Variants of an 89-residue minibinder against bacterial thioredoxin

Target, bacterial thioredoxin: MSQAVKPLKTQDFETEVLNNSKPVLLDFWAPWCGPCRMAKPILEQAAATFGDTVEVRTVNVDEEPALARAFGVQSIPTMVLMKDGKPIDAWVGVQPYDALVKRVESKAGLPPRVLRLN

Starting binder: QFETVQDAIARPFELNAEEKAFRREVDRRRAEGDLEALARYLRSSEVFIRAVARLSGSFSHEEVRAHLAAMGDEELYLLYLISIRPYAQ

The two are predicted to dock like this:
């Protein structure tokens, strides 16, 4: 029940996202964004489901404008799925929990075993 | 919608030999630890300008040059990290 969804600061992006061996789901949000607040409990539930297989990080666009601009974020909430140092999926808006989890697991290719990827 | 990152996700993007050499040089300079000097190198690199223009699909070299010139140093390095560096083939 702890801090499964953690904020991300720009200074930590390279080490904690690009150099992360796990997929990382980024949530670009702001406190003034109503739909972002609707997405938060869904993200918390998804993070609990992912456990150690996918990290969920939030990017407050008011506090991390350089990161938001580098990703070209023009509307929020925006989700970006990162894997192996690159963005592999992105979408705008709130998704239901089941759809979110299925999308992330499918796109991240969460392998039951490494052998299937070769 | 991401106009730059979405285009990269939606289309295969492979670095050419010139861009691969550029990435190696950026990584070498990054190891030196001087972000300001690295940003100056990135901002003035014709290879980077052409690569960003190619990635965007819609911006001219001059539009990209102006855009890069206006970026802060940290933002510019972040753009490199998410646009060029991951597409090493």
């Amino acid at each position: 029940m702890s801090q499964a969804v953690k904020p991300l600061k720009t200074q930590d992006f390279e080490t904690e996202v690009l150099n992360n061996s796990k997929p990382v789901l980024l949530d670009f949000w702001a406190p003034w964004c109503g739909p972002c607040r609707m997405a938060k409990p869904i993200l918390e539930q998804a993070a609990a489901t992912f456990g150690d297989t996918v990290e969920v990080r939030t990017v407050n666009v008011d506090e991390e404008p350089a990161l938001a601009r580098a990703f070209g974020v023009q509307s929020i909430p925006t989700m970006v799925l990162m894997k192996d140092g690159k963005p592999i999926d992105a979408w705008v808006g709130v998704q239901p929990y089941d759809a979110l989890v299925k999308r992330v697991e499918s796109k991240a290719g969460l392998p039951p075993r490494v052998l299937r990827l070769n | 919608q991401f106009e730059t990152v979405q285009d990269a996700i939606a289309r295969p993007f492979e670095l050419n030999a010139e861009e691969k050499a550029f990435r190696r040089e950026v990584d070498r300079r990054r190891a030196e630890g001087d972000l300001e000097a690295l940003a100056r190198y990135l901002r003035s690199s014709e290879v980077f300008i052409r690569a960003v223009a190619r990635l965007s699909g819609s911006f001219s070299h001059e539009e990209v040059r102006a855009h890069l010139a206006a970026m802060g140093d940290e933002e510019l390095y972040l753009l490199y990290l998410i646009s060029i560096r991951p597409y090493a083939q």

Every structure and every effect on binding described here was computed, and none was measured.

1. With p.Arg85Lys, the binder was predicted to hold the target about as well as the starting design did. Arg85, in binder helix 6, had formed a salt bridge with target Glu14, whereas lysine kept the positive charge but found no lasting partner on the target. Losing the bridge at no evident cost suggested that it contributed little. The starting design remained the incumbent.

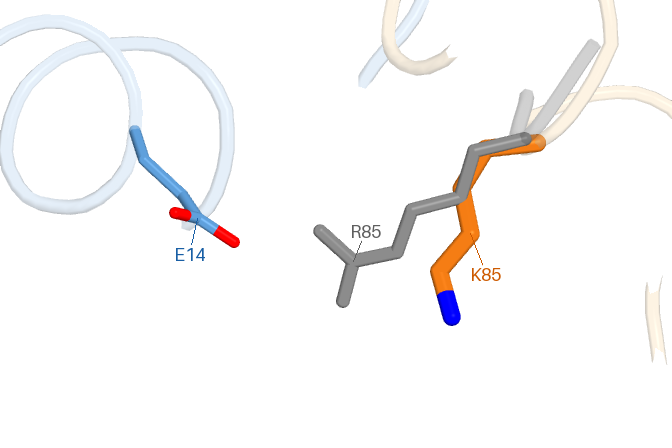
Binder mutation p.Arg85Lys beside target Glu14, with the old side chain in gray, the new one in orange and the target residue in blue. Here and below, any dashes link polar atoms that lie close in one sampled model; a bond that most other predictions lack is treated as absent in the text.

2. The computed effect of p.Leu81Tyr on binding was unfavorable. Leu81, in binder helix 6, had rested against target Glu14 and Leu18, and with tyrosine there the complex could not be modelled reliably. Leucine probably suited the nonpolar surface offered by Leu18 and the carbon stem of Glu14 better than a long, rigid aromatic side chain. Leu81 was retained.

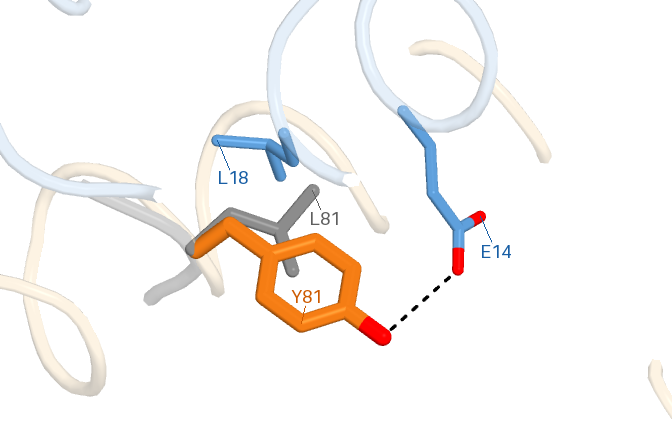
Binder mutation p.Leu81Tyr with target Glu14 and Leu18.

3. According to the prediction, the p.Ile82Tyr variant bound worse than the incumbent. Ile82, in binder helix 6, had sat against a hydrophobic patch formed by target Phe13, Ala70 and Phe71. The variant had no dependable placement on the target, so its contacts could not be read. A ring with a polar tip plausibly matched this patch less well than a compact, branched hydrocarbon, and the mutation was dropped.

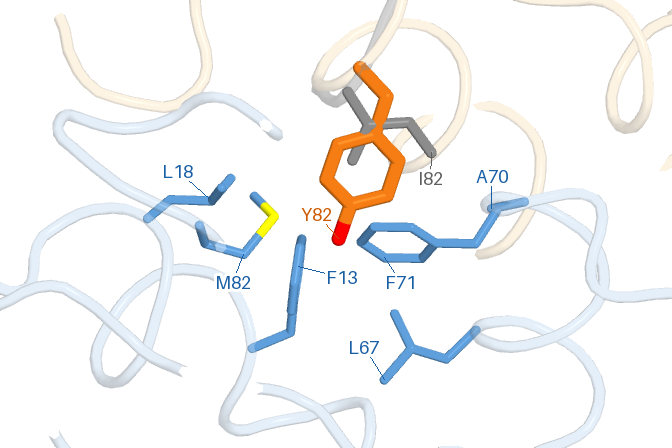
Binder mutation p.Ile82Tyr, overlaid on the incumbent's pose, with target Phe13, Leu18, Leu67, Ala70, Phe71 and Met82.

4. With p.Leu79Phe, the binder was expected to bind more avidly than the incumbent. Leu79, in binder helix 6, had only grazed target Ala70, and phenylalanine did the same. The larger ring may have covered the edge of the interface more fully or supported the binder's own packing, but the contacts did not explain the gain. This variant became the incumbent.

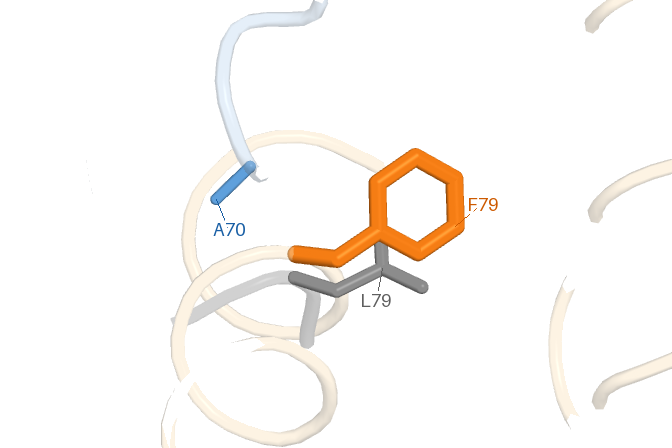
Binder mutation p.Leu79Phe next to target Ala70.

5. For p.Ala8Met, the predicted effect on binding was favorable. Neither alanine nor methionine at this position in binder helix 1 kept any persistent contact with the target, so the contacts offered no explanation. One possibility was that the longer, flexible side chain filled space within the binder and steadied the helix carrying its interface residues Val5 and Ile9. Met8 was carried forward with Phe79.

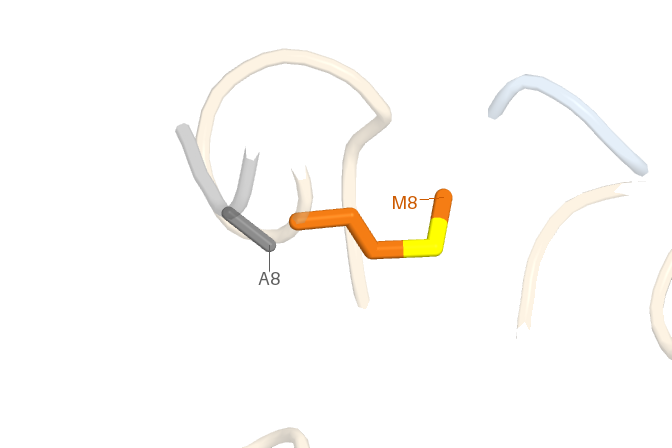
Binder mutation p.Ala8Met, with no target residue near enough to draw.

6. The p.Gln6Ile variant was predicted to bind much as the incumbent did. Gln6, in binder helix 1, had lain against target Ala90. Isoleucine kept that contact and also reached target Phe71, while binder Glu75 lost its contact with target Ala66. The changes may have offset each other, or the side chain at this position may have mattered little. Gln6 stayed.

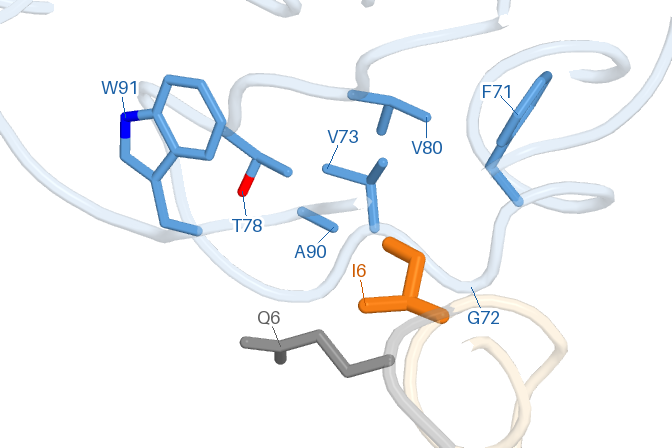
Binder mutation p.Gln6Ile among target residues including Phe71, Val80, Ala90 and Trp91.

7. With p.Leu78Trp, the binder was predicted to bind far less avidly than the incumbent. Leu78, in binder helix 6, had nestled among target Thr10, Phe13, Ala66 and Leu67. With tryptophan, no trustworthy bound arrangement emerged. The likely reading was that this largely nonpolar hollow had room for leucine but not for a bulky double ring. The variant was set aside.

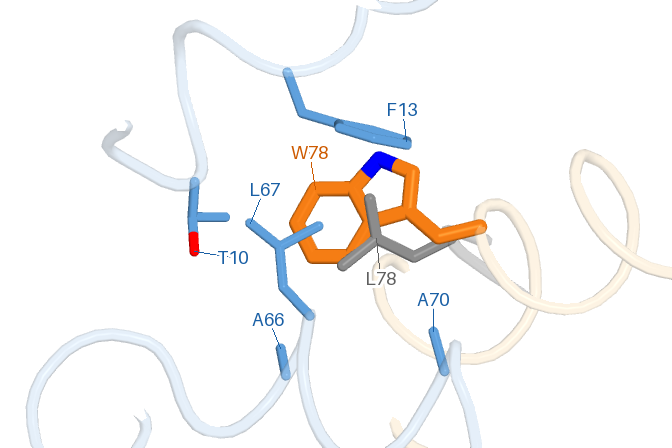
Binder mutation p.Leu78Trp with target Thr10, Phe13, Ala66, Leu67 and Ala70.

8. The modelled effect of p.Arg23Val on binding was favorable. This position in binder helix 2 had no stable contact with the target before or after, but the interface shifted elsewhere. Backbone hydrogen bonds appeared between binder Val5 and target Gly72, and between binder Ala10 and target Pro87. Val5 also moved its packing from target Pro87 to Ala90, against which binder Gln6 no longer packed. The benefit therefore seemed indirect, perhaps a change in how helix 1 was seated. Val23 joined the incumbent.

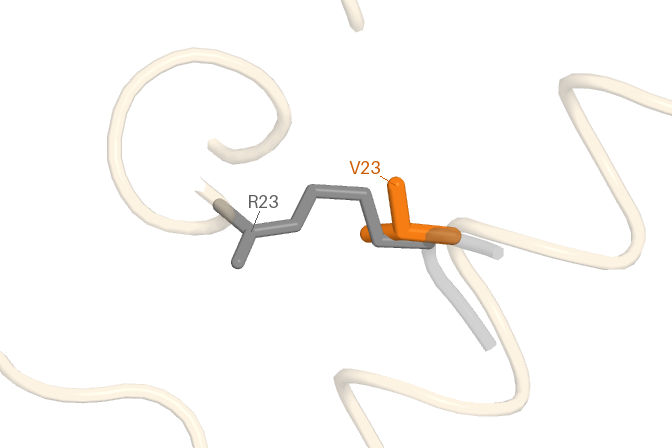
Binder mutation p.Arg23Val, with no target residue within drawing range.

9. According to the prediction, the p.Glu75Arg variant bound worse than the incumbent. Glu75, in binder helix 6, had lain against target Arg69 and Ala70 and formed a salt bridge with Arg69. The new arginine still touched Arg69, but set one positive charge beside another. Binder Val5 also switched its backbone hydrogen bond from target Gly72 to Phe71 and reached target Val80. Trading attraction for repulsion was the simplest explanation, and Glu75 was kept.

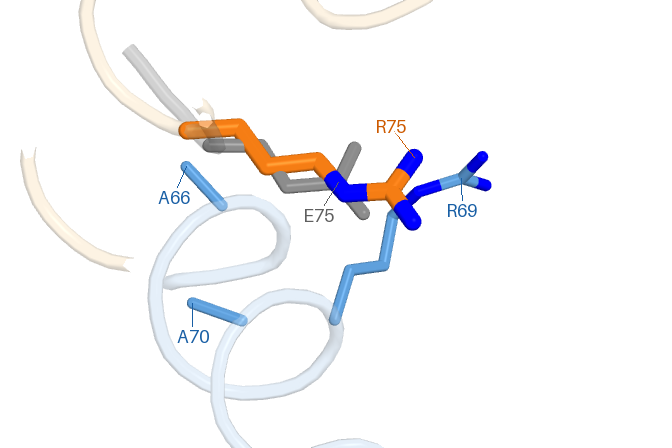
Binder mutation p.Glu75Arg with target Ala66, Arg69 and Ala70.

10. With p.Leu81Phe, the binder was expected to bind much more weakly than the incumbent. Phenylalanine preserved leucine's contact with target Leu18 but lost the one with Glu14. Binder helix 1 shifted too: Ala10 lost its backbone bond to target Pro87, and the backbone bond of binder Val5 moved from target Gly72 to Phe71. Taken with the tyrosine variant, this suggested that the aromatic ring fitted poorly here, with or without a hydroxyl. The incumbent stood.

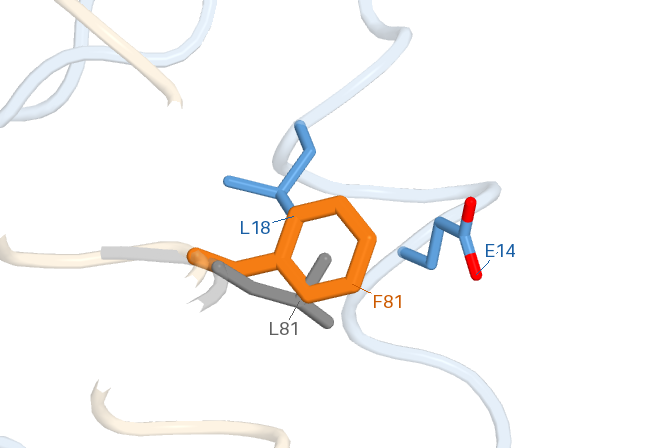
Binder mutation p.Leu81Phe beside target Glu14 and Leu18.

11. For p.Ile82His, the computed effect on binding was strongly unfavorable. In the incumbent, binder Ile82 touched target Phe13, Ala70, Phe71 and Pro87, while the histidine variant could not be placed with any certainty. Histidine is smaller than tyrosine, so bulk alone seemed unlikely to explain both losses. More probably, this hydrophobic patch disfavored flat rings bearing polar atoms. Ile82 was retained.

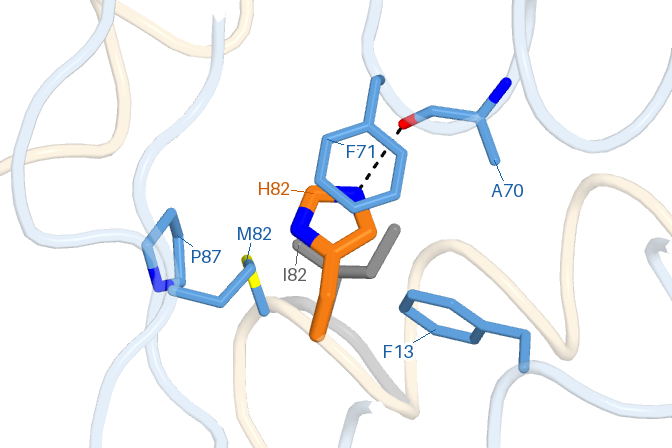
Binder mutation p.Ile82His with target Phe13, Ala70, Phe71, Met82 and Pro87.

12. The p.Pro86Asp variant was predicted to bind worse than the incumbent. Pro86, in binder helix 6, had rested on target Gly85 and Lys86. Aspartate touched only Lys86 and, despite its opposite charge, formed no salt bridge with it. Binder Ile82 also lost contact with target Pro87, although binder Arg30 gained a salt bridge with target Glu14. Proline's compact ring probably seated this end of the helix better, and it was kept.

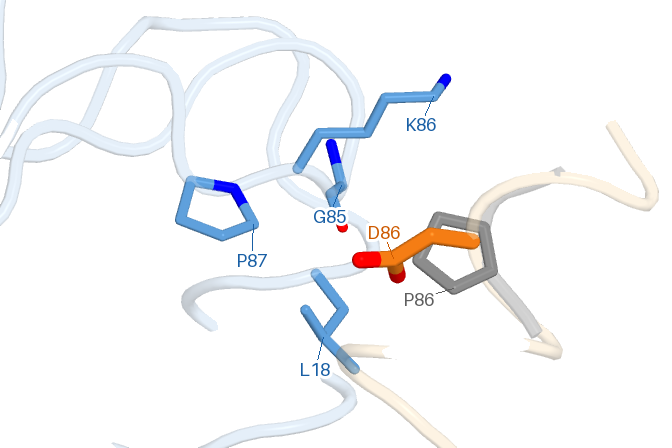
Binder mutation p.Pro86Asp with target Leu18, Gly85, Lys86 and Pro87.

13. With p.Leu78Phe, the modelled binder held the target less avidly than the incumbent. Phenylalanine kept leucine's contacts with target Thr10, Phe13 and Leu67 but lost Ala66, and binder Ile82 parted from target Pro87. Target Glu14 gained a salt bridge with binder Arg30 and packing from binder Tyr77, apparently without making up the difference. The setback was milder than with tryptophan, consistent with a hollow that penalized increasing bulk. Leu78 stayed.

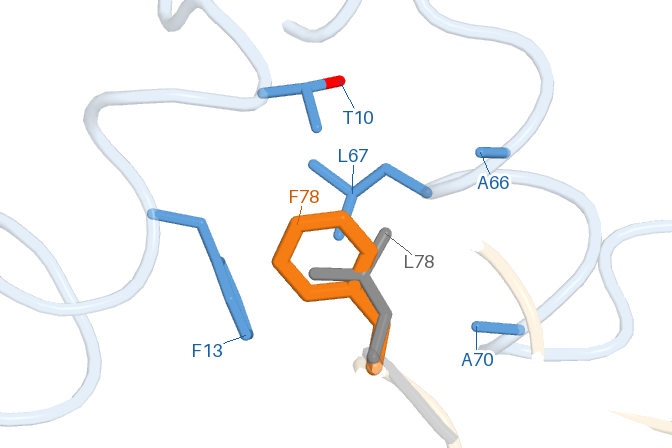
Binder mutation p.Leu78Phe among target Thr10, Phe13, Ala66, Leu67 and Ala70.

14. The predicted effect of p.Glu74Tyr on binding was very unfavorable. Glu74, in binder helix 6, had touched target Thr10 and Ala66, whereas tyrosine reached only Thr10. Binder Leu78 lost its own contact with Thr10, and the backbone bonds from binder Val5 and Ala10 to target Gly72 and Pro87 disappeared. Glu74 had made no salt bridge with the target, so the ring may have done its harm by unseating the binder more broadly. The mutation was discarded.

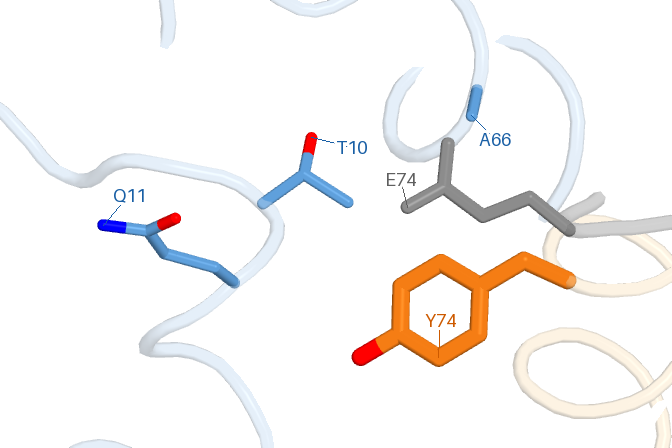
Binder mutation p.Glu74Tyr with target Thr10, Gln11 and Ala66.

15. According to the prediction, the p.Gln6Asp variant bound about as well as the incumbent. Binder Gln6 had been hydrogen-bonded to the backbone of target Ala90, which the shorter aspartate merely brushed. Elsewhere, binder Arg30 gained a salt bridge with target Glu14. With isoleucine and aspartate both making little difference, this position appeared tolerant of quite different chemistry. The incumbent was unchanged.

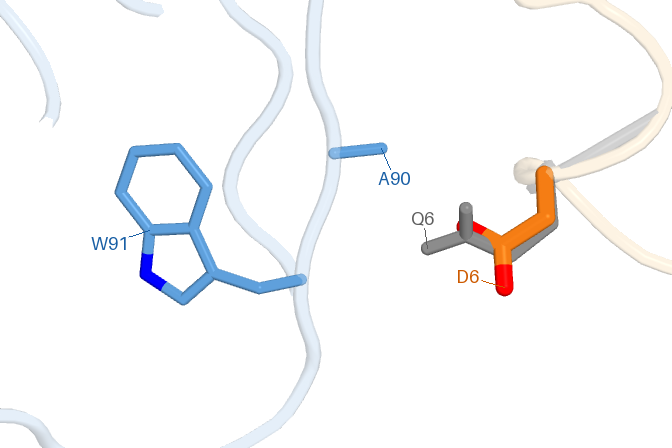
Binder mutation p.Gln6Asp beside target Ala90 and Trp91.

16. With p.Glu3Leu, the binder was predicted to bind far more avidly than the incumbent. Glu3, in the loop before binder helix 1, had made a backbone hydrogen bond to target Gln74, while leucine only skimmed target Phe71 and Gly72. Binder Thr4 now lay against Gly72, and binder Val5 moved its backbone bond from Gly72 to Phe71 and reached target Val80. Binder Val5 and Ile9 both left target Ala90. The gain may have come from a reseating of this segment, but similar Val5 changes had accompanied the loss with p.Glu75Arg, so the contacts did not fully explain it. Leu3 was carried forward.

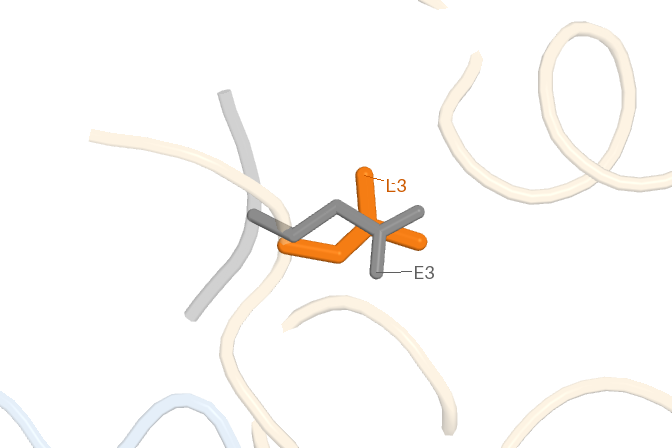
Binder mutation p.Glu3Leu, with no target residue close enough to be shown.

The best design overall combined p.Glu3Leu, p.Ala8Met, p.Arg23Val and p.Leu79Phe. It was predicted to bind far better than the starting design, and its interface was modelled with confidence.

Final binder: QFLTVQDMIARPFELNAEEKAFVREVDRRRAEGDLEALARYLRSSEVFIRAVARLSGSFSHEEVRAHLAAMGDEELYLFYLISIRPYAQ

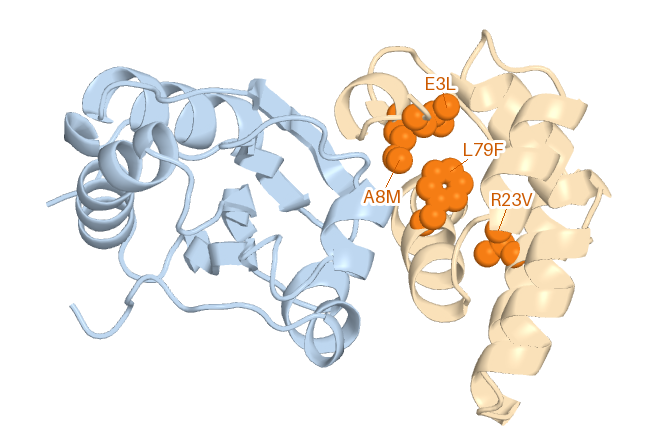
The whole final complex, with the target in pale blue, the binder in pale orange and the side chains that differ from the start as orange spheres.

Against this target, the predictions favored branched aliphatic side chains at the heart of binder helix 6: Leu78 against target Phe13, Ala66 and Leu67, Leu81 against target Glu14 and Leu18, and Ile82 against target Phe13, Ala70 and Phe71. Around that core, they favored an acidic binder Glu75 opposite target Arg69, binder Glu74 beside target Thr10 and Ala66, and a compact binder Pro86 against target Lys86. In helix 1, the binder's nonpolar Val5 met target Phe71, Val80 and Pro87, and its Ile9 lay along target Pro87 to Asp89, although neither was varied. Binder Gln6 and Arg85 tolerated the replacements tried.

The predicted gains all came from hydrophobic side chains at the rim of the interface or away from it, namely binder Leu3, Met8, Val23 and Phe79. The predictions thus favored keeping the core intact and adjusting its surroundings, while avoiding aromatic rings at binder positions 74, 78, 81 and 82, a positive charge facing target Arg69, and aspartate in place of binder Pro86.